# Substitutions in a nanobody designed against HND54_04820

The target was HND54_04820, a nucleoid-associated protein from Bacteroidota; the sequence used may represent one domain. Its site was largely helical, mixing methionine-rich surface with charged side chains. All structures and binding outcomes here were computed, not measured.

Target sequence: MFGDMMGKLQEMKQKSEEVKNRLDTMSVEADAENGLIKVVCTGNRKITSITIDQSLMADGDKEQLEDLTVLAINRALDKAEKVAEAEMAGIAKGMLPGM

Starting nanobody: DVQLQESGGGSVQAGGSLTLSCTASGLISIFNVLGWYRQAPGKERELIATIMYNGFALYKDSVQGRFIITRDNTGDNTKSTVTLQMNRLKPEDTAVYYCNTLNLVSDPETWGQGTRVTVSS

The predicted pose of the binder on its target:
Amino acid sequence: MFGDMMGKLQEMKQKSEEVKNRLDTMSVEADAENGLIKVVCTGNRKITSITIDQSLMADGDKEQLEDLTVLAINRALDKAEKVAEAEMAGIAKGMLPGM
Amino acid sequence: DVQLQESGGGSVQAGGSLTLSCTASGLISIFNVLGWYRQAPGKERELIATIMYNGFALYKDSVQGRFIITRDNTGDNTKSTVTLQMNRLKPEDTAVYYCNTLNLVSDPETWGQGTRVTVSS
């Protein structure tokens, strides 16, 4: 017979593993400076690429480049977090009616 | 790593209320559930309430309707505070209560040191 606390916890673990695997395959992109810096990460917030337009290298402003890169990274991580939160919220809804 | 600090507990007469609090700090993810276990003398430790990052809660039947678990997360995922409001307490609720966190996908489990709750008739 199901429905005890440990059984429900096990169901949450199984569904969460599925979510993690799905998030690992996603690509989430953000940018800064109107696309001159682009960052891609997974749904689990692992950065997979950073692309910097050559025009930003020509100015020689190292501090500006660093600041804009941090901005693009944080935007990508924030987007990924929102996607992951939505996926996890789906687990809770599935458990409420799915008994 | 995650660190847990518990507070609350104490003695109360049957029918009374107590509030337990636990702050989890460190690397907290959306996959971390927080919860409360309890262990009465001579008994096995039992899970009585658990709560997901988004506030979805599950309760053991013996405390359903009397206990309320809530969770407050910081936006940077470095802290979560969980609160257990225990109402209409009974002598059989006498136990050491342990805060716990479990990562649903990577398995690290962290336990608090425990706080004693005594309910007298």

Residues are numbered sequentially along each chain, not by an antibody scheme. Every substitution was in the nanobody, and each candidate was compared with the parent, the best design up to that point.

## Leu58 to Tyr, Tyr59 to Met, Leu104 to Val

Together these were predicted to diminish binding sharply, and were dropped. In CDR2, Tyr58 kept target Met5 and Lys8, reached Met12 and hydrogen-bonded to Glu11, while position 59 still only grazed Met5. In CDR3, the shorter Val104 lost target Met12, and neighbouring Leu102 and Val105 also lost packing. Weaker CDR3 packing may have outweighed the gains.

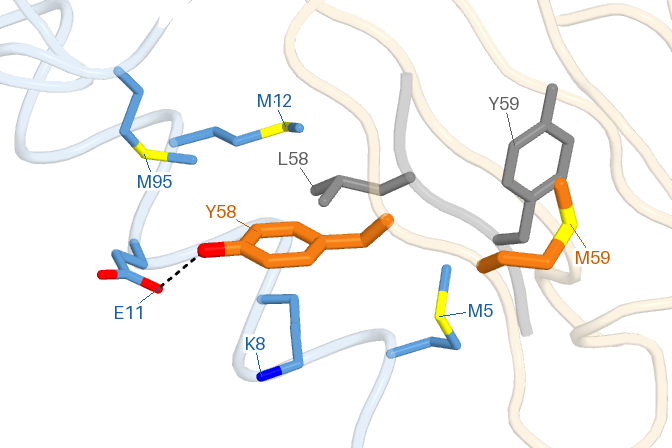
Leu58 to Tyr and Tyr59 to Met near target Met5, Lys8, Glu11 and Met12, with old side chains gray, new ones orange and target residues blue. The close-ups each come from a single predicted structure, whose polar contacts are dashed; the text goes by what most predictions agree on, which may be fewer bonds.

## Ile30 to Val

This CDR1 substitution was expected to help, and the candidate became the parent. Valine packed against target Ala84 and Met88 as isoleucine had, and binder Tyr53 gained a hydrogen bond to target Glu81. The smaller side chain may have let the loops settle more comfortably.

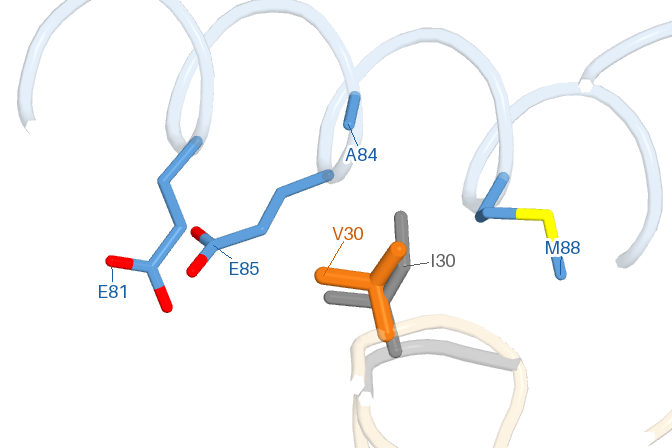
Ile30 to Val beside target Glu81, Ala84, Glu85 and Met88.

## Leu102 to Asp

Aspartate here in CDR3 was predicted to diminish binding, so leucine stayed. Packing against target Leu9 and Lys13 gave way to a salt bridge with Lys13. That bridge probably did not repay the cost of stripping water from a charge near nonpolar surface.

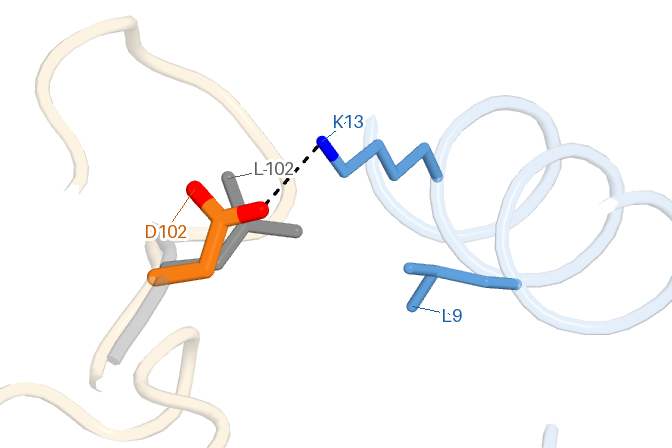
Leu102 to Asp with target Leu9 and Lys13.

## Asn54 to Val

A predicted boost in binding made this candidate the parent. Asparagine in CDR2 had only brushed target Met88, Ala89 and Ala92, whereas valine packed against Glu85 and Met88. Binder Met52 also gained target Met88, and binder Phe56 gained Met12. This mostly nonpolar patch seemed to prefer a hydrocarbon to an amide.

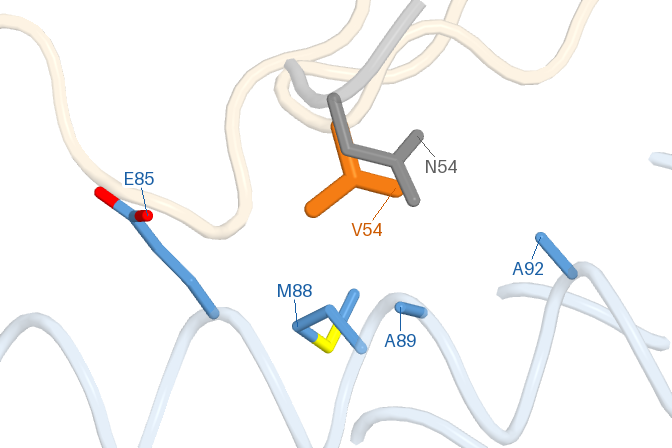
Asn54 to Val near target Glu85, Met88, Ala89 and Ala92.

## Ile28 to Leu, Tyr53 to Arg, Pro108 to Glu

The combination was expected to help and was carried forward. Tyr53 in CDR2 had hydrogen-bonded to target Glu81 and packed against Glu85; arginine kept that packing and formed salt bridges with both glutamates, although binder Phe56 lost target Met12. Positions 28 and 108 made no lasting contact before or after. Charge pairing was a plausible explanation, but arginine was not tested alone.

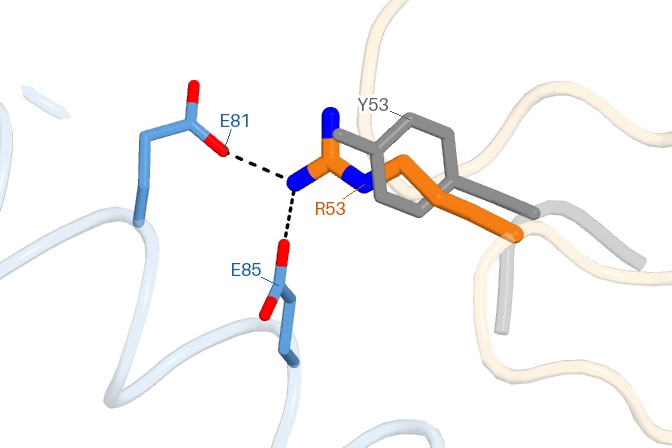
Tyr53 to Arg facing target Glu81 and Glu85.

## Met52 to Leu, Leu102 to Ile, Asp107 to Glu

Predicted binding was essentially unchanged, and the parent stood. Leu52 in CDR2 kept target Met12 but lost Met88. In CDR3, Ile102 gave up target Leu9, and Glu107 lost the salt bridge to Lys13. The contacts did not explain why these losses were tolerated.

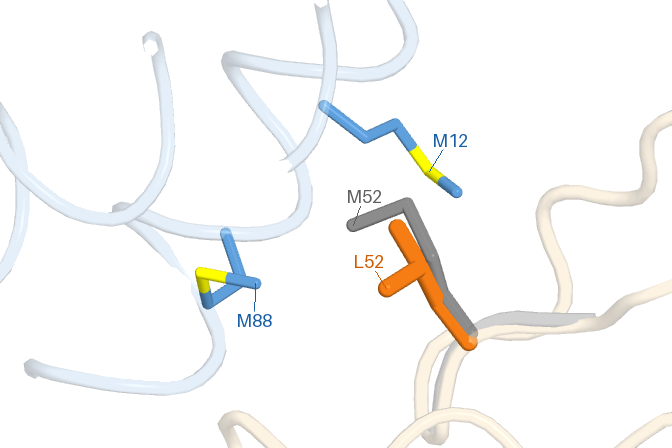
Met52 to Leu with target Met12 and Met88.

## Leu102 to Phe

Phenylalanine was expected neither to help nor to hurt, and was not kept. It packed against target Lys13 instead of Leu9, while binder Phe56 regained target Met12 and binder Leu104 made a backbone hydrogen bond to Lys13. Since Leu9 contact appeared dispensable, aspartate's earlier penalty more likely came from its charge.

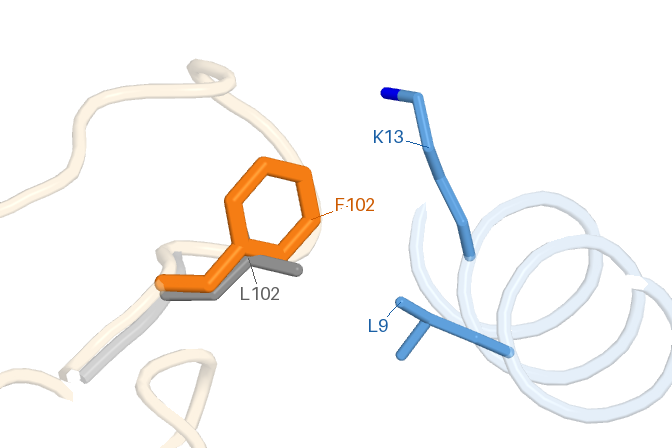
Leu102 to Phe beside target Leu9 and Lys13.

## Met52 to Trp, Arg53 to Lys, Asp107 to Pro

This set was expected to hurt and was discarded. Trp52 added target Ile91 and Ala92 to methionine's contacts, and Lys53 kept the salt bridges but stopped packing against target Glu85. Pro107 lost target Lys13, and binder Leu58 lost Met5. Tryptophan's bulk or proline's backbone constraint may have disturbed the fit.

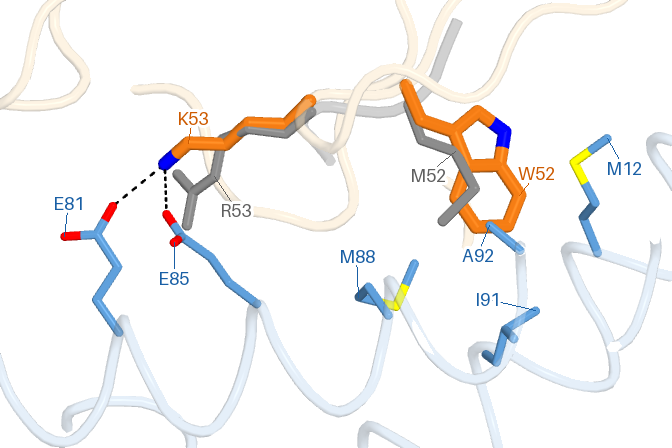
Met52 to Trp and Arg53 to Lys among target Met12, Glu81, Glu85, Met88, Ile91 and Ala92.

## Asp107 to Leu

No real change in binding was predicted, so aspartate remained. Its salt bridge with target Lys13 was replaced by packing against the same residue. Lysine offers a hydrocarbon stem as well as a charged tip, and either contact apparently served.

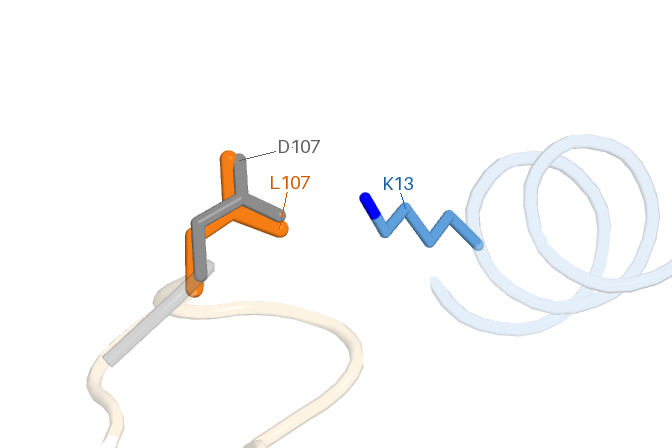
Asp107 to Leu next to target Lys13.

## Thr50 to Ser

This CDR2 substitution left predicted binding about level and was not adopted. Both side chains only skimmed target Met5, so threonine's extra methyl group probably contributed little.

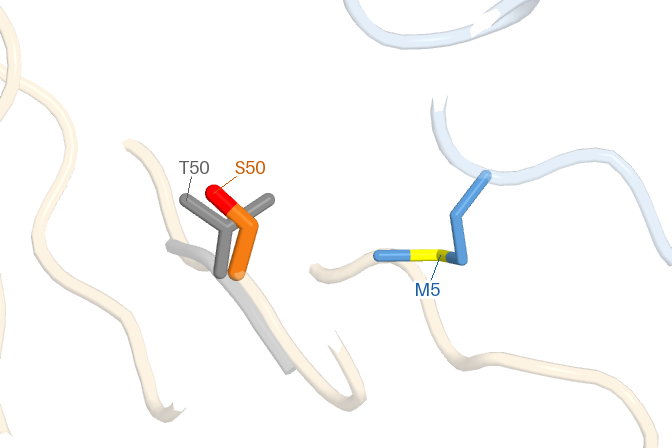
Thr50 to Ser near target Met5.

## Val54 to Ala

Alanine was expected to make little difference, and valine was retained. Of the parent's contacts with target Glu85, Met88 and Ala89, only Ala89 remained, and binder Phe31 lost target Ser16. Valine's earlier benefit may therefore have owed more to removing asparagine than to adding packing.

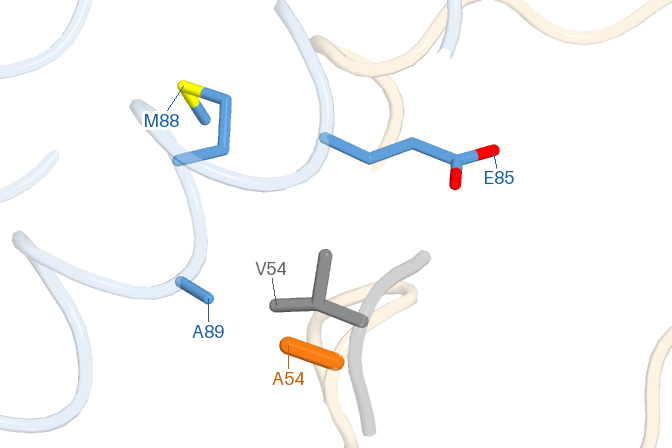
Val54 to Ala with target Glu85, Met88 and Ala89.

## Val30 to Tyr

Binding was predicted to diminish with tyrosine, which was rejected. It hydrogen-bonded to and packed against target Glu81 but lost Ala84. Binder Arg53 and Val54 both lost their hold on target Glu85, including the salt bridge. The large ring probably crowded CDR2, consistent with valine's advantage over isoleucine.

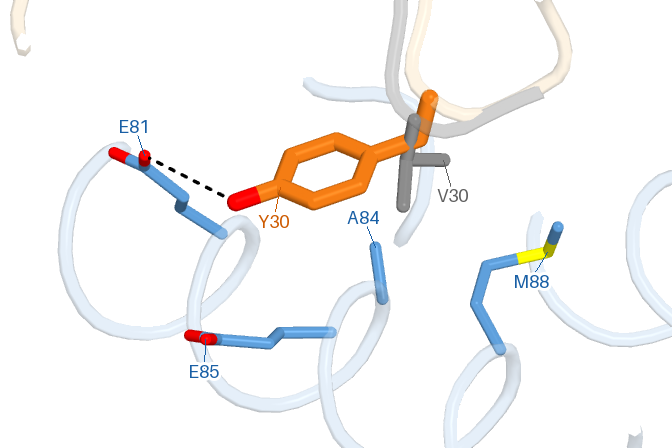
Val30 to Tyr beside target Glu81, Ala84, Glu85 and Met88.

## Phe31 to Gln, Met52 to Leu, Arg53 to His

These were expected to hurt severely, and the parent was kept. Phe31 in CDR1 had spanned target Ser16, Val19, Lys20 and Met88, whereas glutamine made only glancing contacts. Leu52 again lost target Met88, and His53 traded the salt bridges for a hydrogen bond to Glu85. Because Leu52 had been tolerated in another combination, the lost ring and lost charge were the likelier causes.

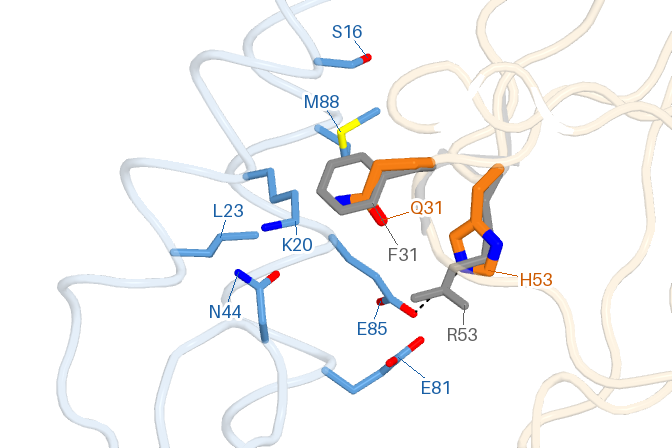
Phe31 to Gln and Arg53 to His near target Ser16, Lys20, Glu81, Glu85 and Met88.

## Tyr59 to Trp

The larger ring was predicted to leave binding much as it was, and was not taken forward. Like tyrosine, it lay at the fringe of the interface, scarcely reaching target Met5.

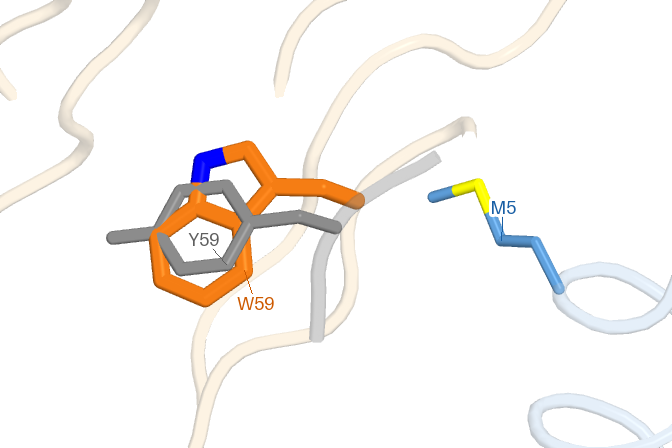
Tyr59 to Trp near target Met5.

## Phe56 to Ser, Leu58 to Ile, Leu104 to Pro

This candidate was predicted to diminish binding and was set aside. Ser56 in CDR2 gave up phenylalanine's packing against target Ala92, Met95 and Leu96. Ile58 lost target Met12, and Pro104 lost Met12 and Ser16. Contacts shifted elsewhere too, but reduced nonpolar coverage was a reasonable explanation for the combined effect.

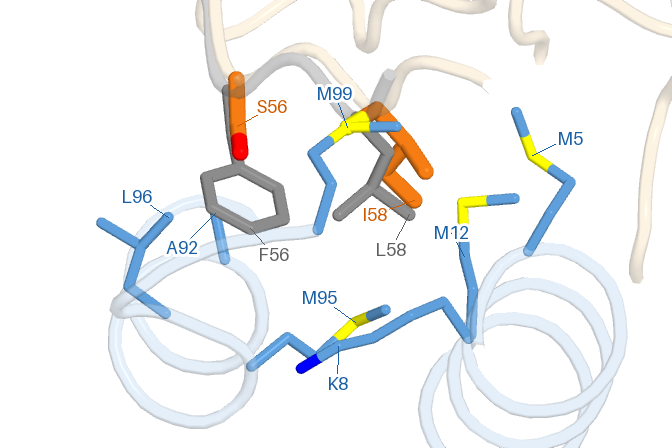
Phe56 to Ser and Leu58 to Ile among target Met5, Lys8, Met12, Ala92, Met95 and Leu96.

## Ser106 to Thr

Neither help nor harm was expected, and serine stayed. This CDR3 position had no persistent target contact with either side chain.

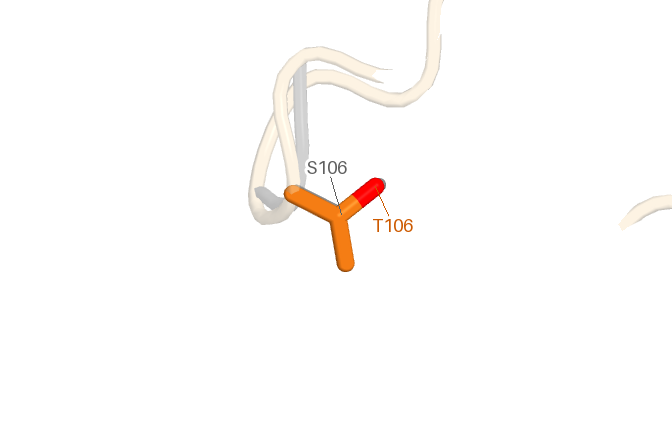
Ser106 to Thr, with no target residue close enough to draw.

## Arg53 to Leu, Val54 to Ile, Leu104 to Phe

These substitutions were expected to hurt and were not kept. Leu53 lost steady contact with target Glu81 and Glu85, and Ile54 also lost Glu85. Phe104 added packing against target Leu9 and a backbone hydrogen bond to Lys13, but binder Leu58 and Leu102 lost packing. Leaving the acidic patch unpaired may have outweighed the ring's gains.

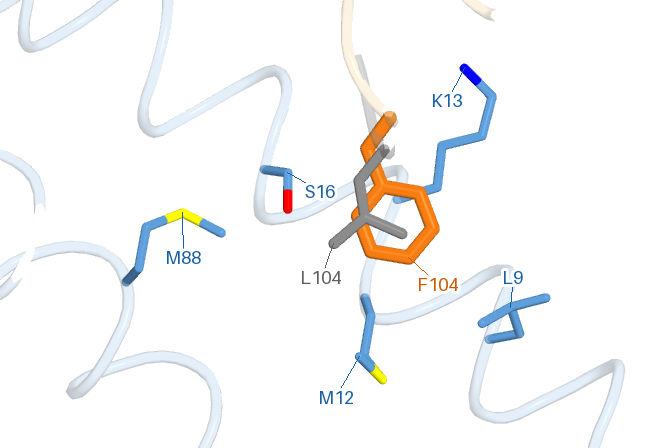
Leu104 to Phe beside target Leu9, Met12, Lys13, Ser16 and Met88.

## The final design

The best design carried Ile28 to Leu, Ile30 to Val, Tyr53 to Arg, Asn54 to Val and Pro108 to Glu. It was predicted to bind far better than the starting nanobody, with a confidently modelled interface.

Final sequence: DVQLQESGGGSVQAGGSLTLSCTASGLLSVFNVLGWYRQAPGKERELIATIMRVGFALYKDSVQGRFIITRDNTGDNTKSTVTLQMNRLKPEDTAVYYCNTLNLVSDEETWGQGTRVTVSS

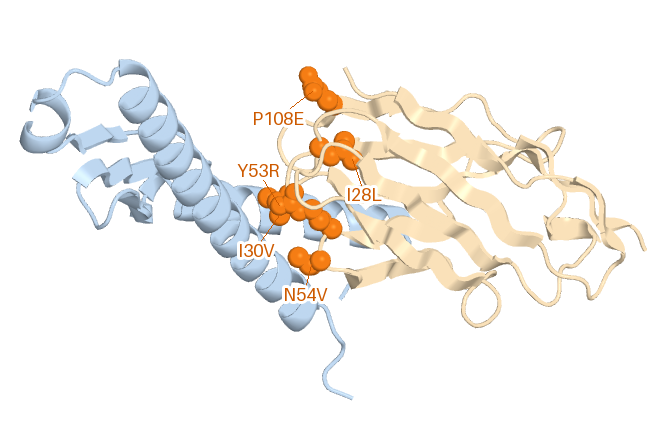
The final complex, with the target pale blue, the nanobody pale orange and side chains that differ from the start as orange spheres.

## What this target wants

The predictions favored nonpolar coverage of the target's helices, especially Met12 and Met88, with a positive charge facing Glu81 and Glu85. In the binder, single substitutions supported a compact valine at 30, a small nonpolar residue at 54 and a hydrophobic residue at 102. Combined substitutions pointed less firmly to arginine at 53, aromatic rings at 31 and 56, and leucines at 58 and 104. Met52 spanned the target's Met12 and Met88, while binder positions 50, 59, 106 and 107 tolerated the single changes tried.

The predictions disfavored bulk at 30, a negative charge at 102, and combinations that stripped away nonpolar packing or the charge at 53. A new hydrogen bond or salt bridge was no guarantee of better predicted binding when the surrounding fit suffered.